User: My target is a phage gp6-like head-tail connector protein from Alphaproteobacteria: MATLVSLAQVNSALRLDLEGTEPDFSTDERSPDVLLKIKQAEDICLDFIQPKPDPAWTADDAPGRVTAAIIVAVGCLLDESEDSLAMISGLSGVNVDQRNPIAALLWRLRKPSMA

My starting minibinder is: SRRARLRRIVRYIKAFLLLAMDYPEGILEDFQRWYKAMRKEIKEEEDDEELYELLDEMEDIAVAALKRAEASGKPLTKKEVEDVVERLEDIADR

Here is the predicted structure of the unmutated complex.
């Protein structure tokens, strides 16, 4: 399954120390959950970016801001603290919360809907 | 849970540093805007002068790195990011 950010990138950035070898770290029991959270984080970040890219980005051409934001979002989903989950839920709506690091990373990629 | 909060903030700062490894232009401005808003919220919710000092120290370290990347036009290296993150983690553990 093609994701914008790989399990290896998340493992390195968040220092998860997953057991096993790239690309799937299959001997670590945490790997399926991390991969699920990557997919969730991608959906959340892409939903924040409006309009969504057409054609869709691949891992090779996604902006670095998207990669950085997805990694933060995965960290929030793994942390599960009230503050971290508030970062995820706070990406909804039109009123951008400047205190949200995910929004801060993605802000420049939001395009107004124009005729 | 001050330590847990600071550790989360380090992860957020690291995201801006990682971005500056690929694309250093404009990252400092985005970082400072976010950090200022975050500090203001914490200051309104907390009365903890030591926390404010730690947040200021962390900001200075991150800004120095992001300024260097922006001014030179050269992305941060992996080692520079690792060194900065280590310093930030040391502060978070105080």
């Amino acid at each position: 399954m093609a994701t914008l950010v790989s399990l290896a990138q998340v493992n390195s950035a968040l220092r998860l120390d997953l057991e096993g070898t790239e690309p799937d770290f299959s001997t670590d029991e945490r790997s399926p959950d991390v991969l699920l959270k990557i997919k969730q984080a991608e959906d959340i970040c892409l939903d924040f970016i409006q309009p969504k890219p057409d054609p869709a980005w691949t891992a090779d051409d996604a902006p670095g801001r998207v990669t950085a934001a997805i990694i933060v979002a995965v960290g929030c989903l793994l942390d599960e603290s009230e503050d971290s989950l508030a970062m995820i839920s706070g990406l909804s709506g039109v009123n951008v919360d400047q205190r949200n690091p995910i929004a801060a990373l993605l802000w420049r990629l939001r395009k107004p809907s124009m005729a | 849970s001050r330590r847990a909060r600071l550790r989360r903030i380090v992860r957020y700062i690291k995201a801006f540093l990682l971005l500056a490894m690929d694309y250093p232009e404009g990252i400092l401005e985005d970082f400072q805007r976010w950090y200022k808003a975050m500090r203001k919220e914490i200051k309104e919710e907390e009365d903890d002068e030591e926390l404010y000092e730690l947040l200021d120290e962390m900001e200075d370290i991150a800004v120095a790195a992001l300024k260097r990347a922006e001014a030179s036009g050269k992305p941060l290296t992996k080692k520079e990011v690792e060194d900065v993150v280590e310093r930030l983690e040391d502060i978070a553990d105080r």

Where do they meet?

Model: Binder helices 1 and 2 cover a hydrophobic patch including target V72, P101 and L105, bordered by target R65, R99 and R108. All structures and binding effects here come from computation, not experiment.

User: Binder Y12 touches target V72 and P101, D30 pairs with target R65 and R108, and W34 contacts target R99, P101 and A104. After Y12F, D30T and W34M, is binding lower or higher?

Model: Far lower, by prediction, with no reliable bound structure. Losing a hydroxyl, a charge or a large ring could each matter.

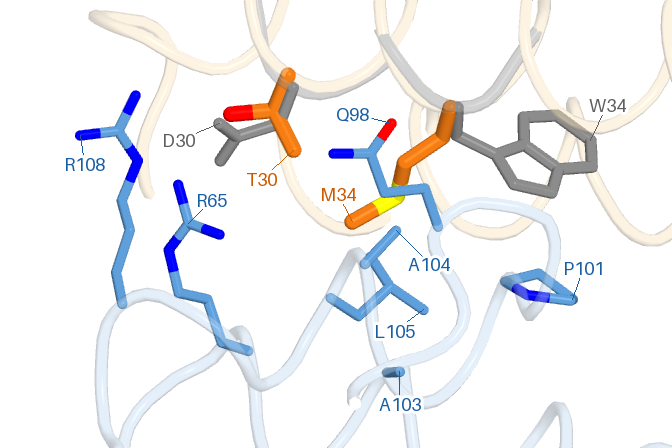
W34M and D30T overlaid on the starting pose near target R65, P101 and R108, with old side chains gray, new ones orange and target residues blue. Dashes in these pictures mark polar contacts in a single prediction; some don't hold up in repeat predictions, and the text doesn't count them.

User: R33I replaces a helix 2 arginine near the like-charged target R108. Does it bind more poorly, as my colleague thinks?

Model: No, predicted binding is comparable. I33 gains contact with target Q98 while binder A37 loses it, perhaps an even trade.

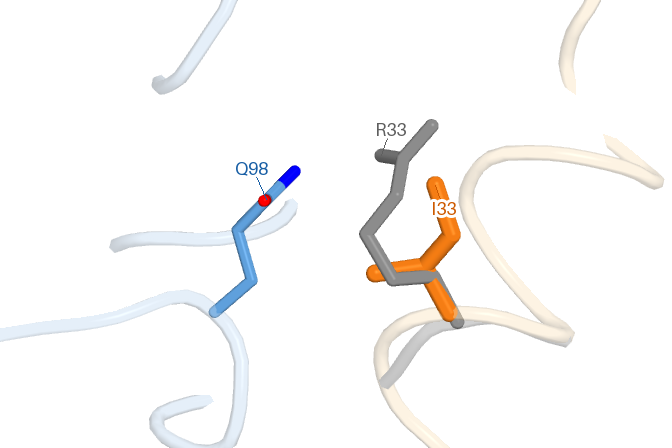
R33I beside target Q98.

User: Does Y12M, replacing the helix 1 ring against target V72 and P101, enhance binding?

Model: No, predicted binding falls sharply, and no convincing complex forms. The patch probably favors a broad aromatic surface over a flexible chain.

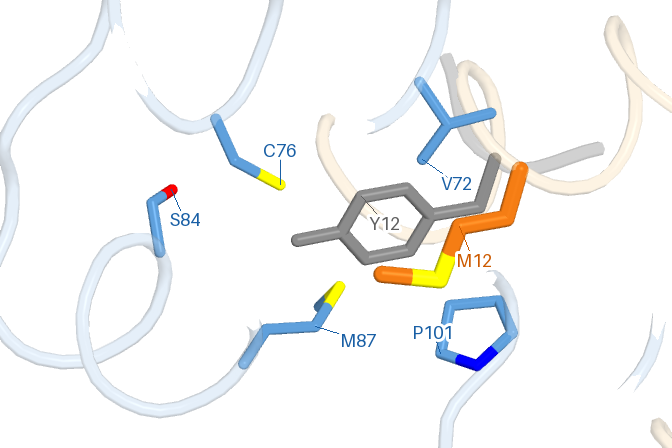
Y12M near target V72, M87 and P101.

User: Binder K14 hydrogen-bonds to the target's A13 backbone, and E89 grazes target R15. Is K14L with E89L worth synthesizing for tighter binding?

Model: No, it is predicted to bind worse. The leucines touch target A13 and R15, but the hydrogen bond disappears, as do salt bridges to target D79 and R108. The packing apparently cannot compensate.

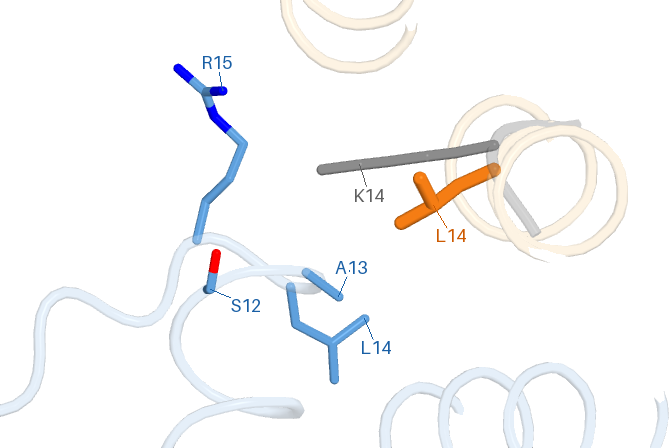
K14L near target A13 and R15.

User: Does D30V, replacing the helix 2 acid between target R65 and R108, improve recognition?

Model: No, modelled recognition is much worse, leaving the binder's placement uncertain. Valine's inability to pair with either arginine is the likely cause.

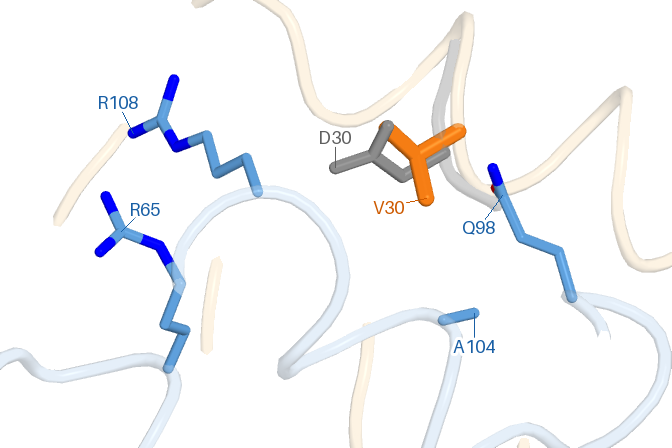
D30V near target R65 and R108.

User: K14R, F16D and E29K change residues contacting target A13, L105 and R108, respectively. Is binding lower or higher?

Model: Much lower in the prediction, without a dependable pose. Burying an acid or facing arginine with lysine could be costly, though neither is isolated. The start remains the current lead.

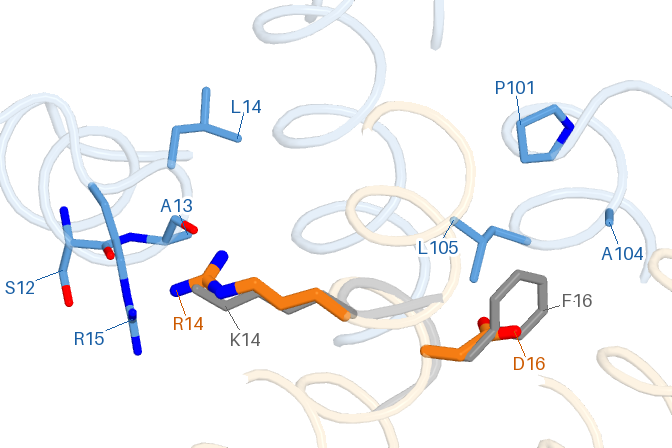
F16D and K14R overlaid on the starting pose near target A13, R15 and L105.

User: Binder R11 skims target L14 and G75, loop residue Y23 has no stable contact, and E41 pairs with target R99. My colleague expects R11L, Y23W and E41Q to weaken binding. Do you agree?

Model: No, predicted binding is stronger, and this becomes the current lead. L11 rests against target L14, Q41 hydrogen-bonds to target R99, and W23 finds no lasting partner. Leucine may suit its partly nonpolar surroundings better, but the three effects are not separated.

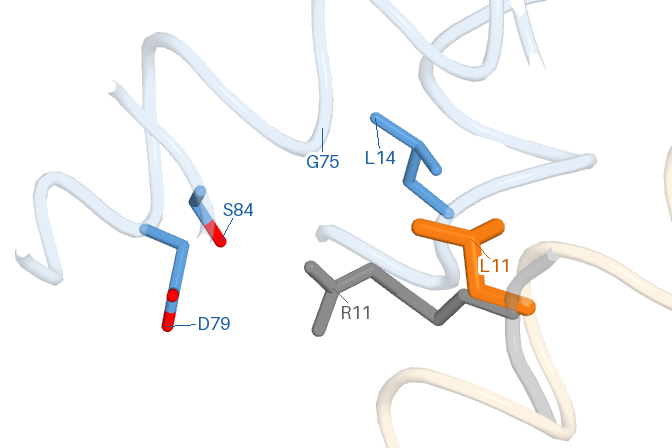
R11L among target L14, G75, D79 and S84.

User: Does L19A, shortening a helix 1 side chain against target G64 and R65, enhance binding?

Model: Yes, modelled binding improves, so it is carried forward. A19 still touches target R65, while binder Y12, D22 and I27 gain packing against target M87, G64 and R65, respectively. Less bulk may let the helices settle closer.

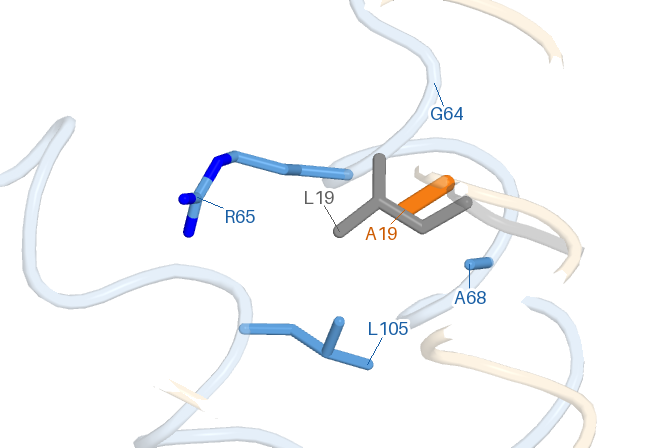
L19A near target G64, R65 and A68.

User: Binder G26 brushes target R65 and R108, I27 leans on target R65, and E89 now pairs with target R15. Is G26E with I27D and E89W worth making?

Model: No, expect weaker binding. E26 and D27 form salt bridges with target R108 and R65, while W89 only rests against target R15. The new bridges may not repay the lost one and the cost of stripping water from acids.

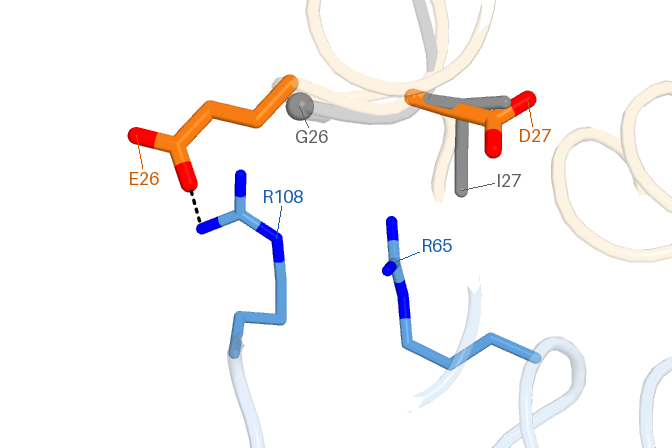
G26E and I27D beside target R65 and R108.

User: Do I27L and Q41E, at helix 2 positions touching target R65 and R99, improve recognition?

Model: No, predicted recognition is unaffected, and neither is kept. L27 preserves the packing and E41 restores the salt bridge to target R99, which apparently adds little.

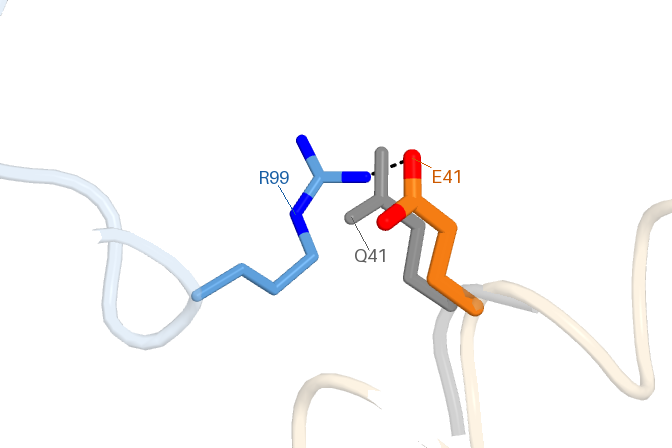
Q41E beside target R99.

User: Binder D22, in helix 1, hydrogen-bonds to the backbone of target G64. Is binding lower or higher after D22H?

Model: Far lower, as modelled. H22 still touches target G64 but loses the hydrogen bond, suggesting that this spot needs a compact, well-placed acceptor.

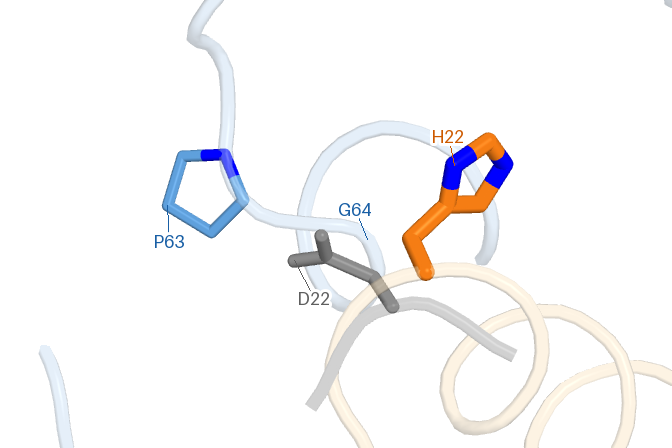
D22H near target P63 and G64.

User: Binder A15 sits against target A68, while R33 has no lasting contact. Does A15G with R33I bind more poorly, as my colleague suspects?

Model: No, it is predicted to bind more strongly and becomes the current lead. G15 only grazes the target, I33 meets target Q98, binder L11 shifts onto target V72 and G75, and binder R8 regains a salt bridge with target D83. Since R33I alone was neutral earlier, the room left by glycine is the likelier cause.

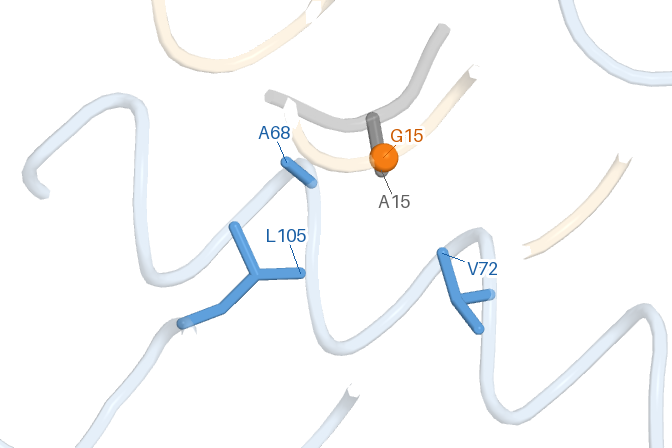
A15G facing target A68, V72 and L105.

User: Binder F16 covers target A104 and L105, E29 pairs with target R108, and D30 with target R65 and R108. Do F16M, E29Q and D30A enhance binding?

Model: No, they reduce predicted binding. M16 touches target P101 and L105, and A30 touches target A104, but both acids' salt bridges vanish, along with binder W34's hydrogen bond. Lost charge pairing probably contributes, as may the missing ring.

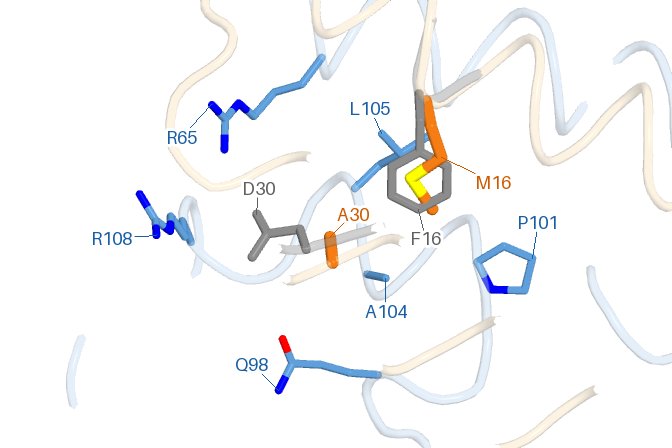
F16M and D30A near target R65, A104, L105 and R108.

User: E89R reverses the helix 4 charge paired with target R15. Is it worth synthesizing?

Model: Probably not; computed binding looks unchanged. R89 now sits near a like charge, but binder E86 takes over the salt bridge, which may cushion the change.

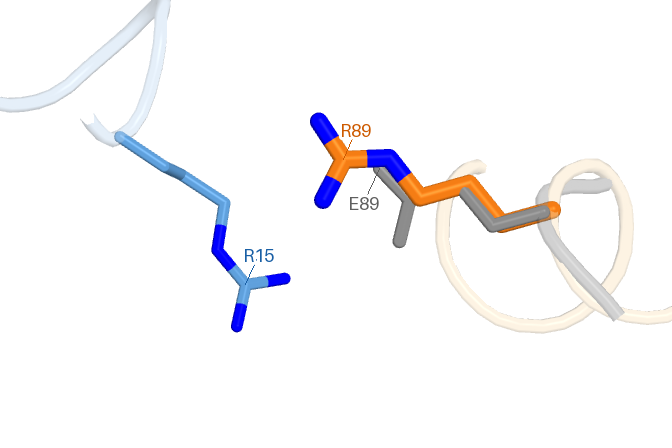
E89R beside target R15.

User: Does E29A, removing a helix 2 acid paired with target R108, improve recognition?

Model: No, recognition is predicted to stay the same. A29 hardly reaches target R108, so this bridge seems dispensable, perhaps because binder D30 holds the same arginine.

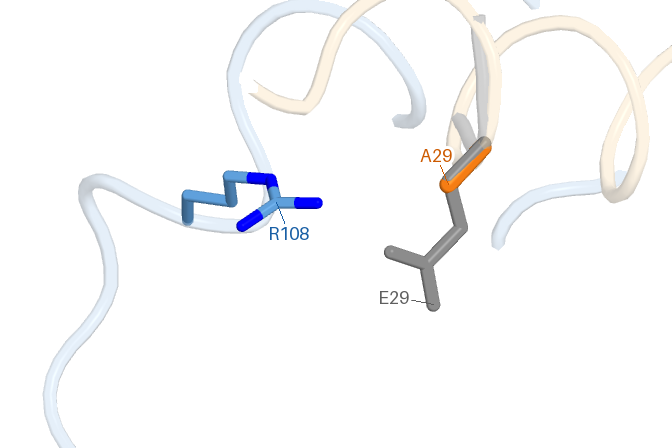
E29A beside target R108.

User: Binder I33 lies against target Q98. Is binding lower or higher after I33N?

Model: Neither; the prediction is essentially the same, and I33 stays. N33 loses the contact, but binder A37 picks it up, which may explain this position's tolerance.

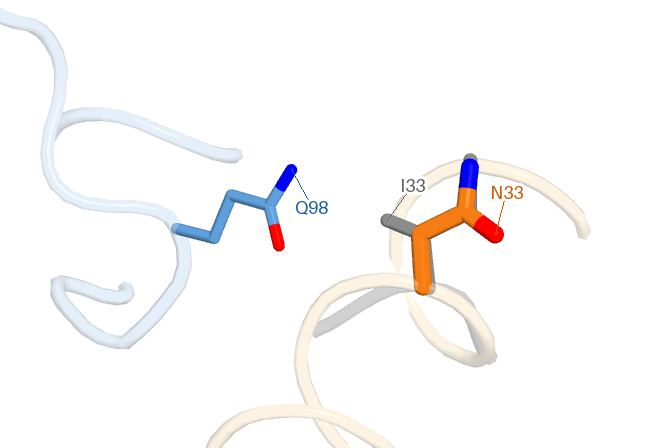
I33N beside target Q98.

User: Binder R8 pairs with target D83, Y12 contacts target V72, M87 and P101, and G15 skims target A68. My colleague thinks R8S, Y12Q and G15L together weaken binding. Is that so?

Model: Yes, predicted binding drops steeply, with no trustworthy pose. Leucine may crowd a tight spot, though the lost ring or salt bridge could also be responsible.

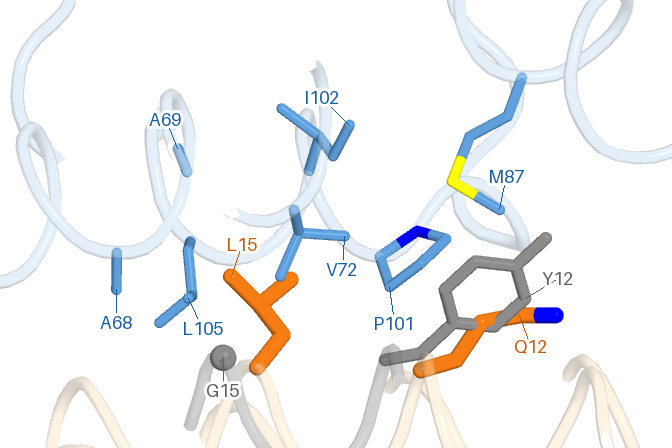
G15L and Y12Q near target A68, V72, M87 and P101.

User: Binder A19 touches target R65, and V85 grazes target R15. Does A19E with V85L enhance binding?

Model: No, modelled binding declines. E19 gains a salt bridge and a backbone hydrogen bond with target R65, but binder I27 loses its contact there, and L85 has no steady partner. As with leucine, bulk at position 19 may prevent a close fit.

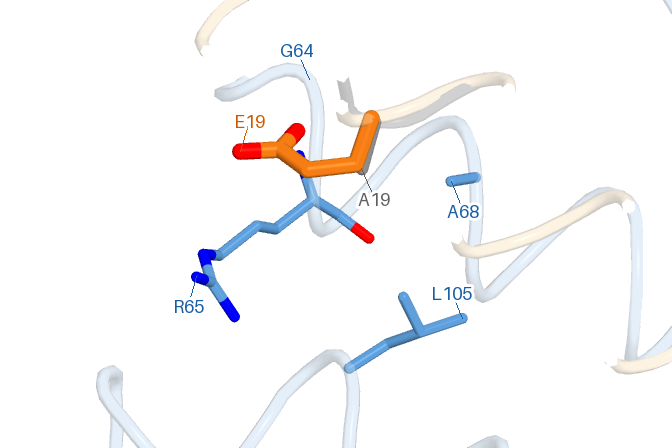
A19E near target G64, R65 and A68.

User: Which design is best overall, and what does this target want?

Model: The best carries R11L, A15G, L19A, Y23W, R33I and E41Q, and is predicted to bind far better than the start: SRRARLRRIVLYIKGFLLAAMDWPEGILEDFQIWYKAMRKQIKEEEDDEELYELLDEMEDIAVAALKRAEASGKPLTKKEVEDVVERLEDIADR

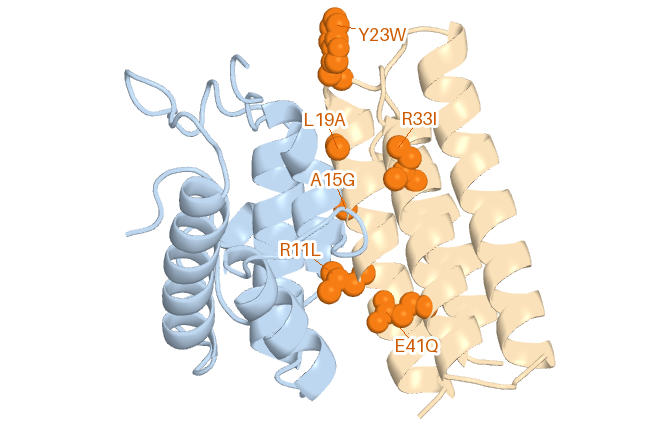
The final complex, with the target pale blue, the binder pale orange and side chains that differ from the start as orange spheres.

The predictions favor a hydrophobic binder face: Y12 against target V72, M87 and P101, flanked by L11, F16 and W34, although those three changed only in combinations. Small residues suit binder positions 15 and 19, probably by letting helix 1 lie close. Two binder aspartates supply the key polar contacts, D22 to the target's G64 backbone and D30 to target R65 and R108.

Binder positions 29, 33 and 89 tolerate the single substitutions tried. Avoid removing the ring at 12, replacing either aspartate or enlarging 15 and 19, and do not assume that an extra salt bridge will repay lost packing.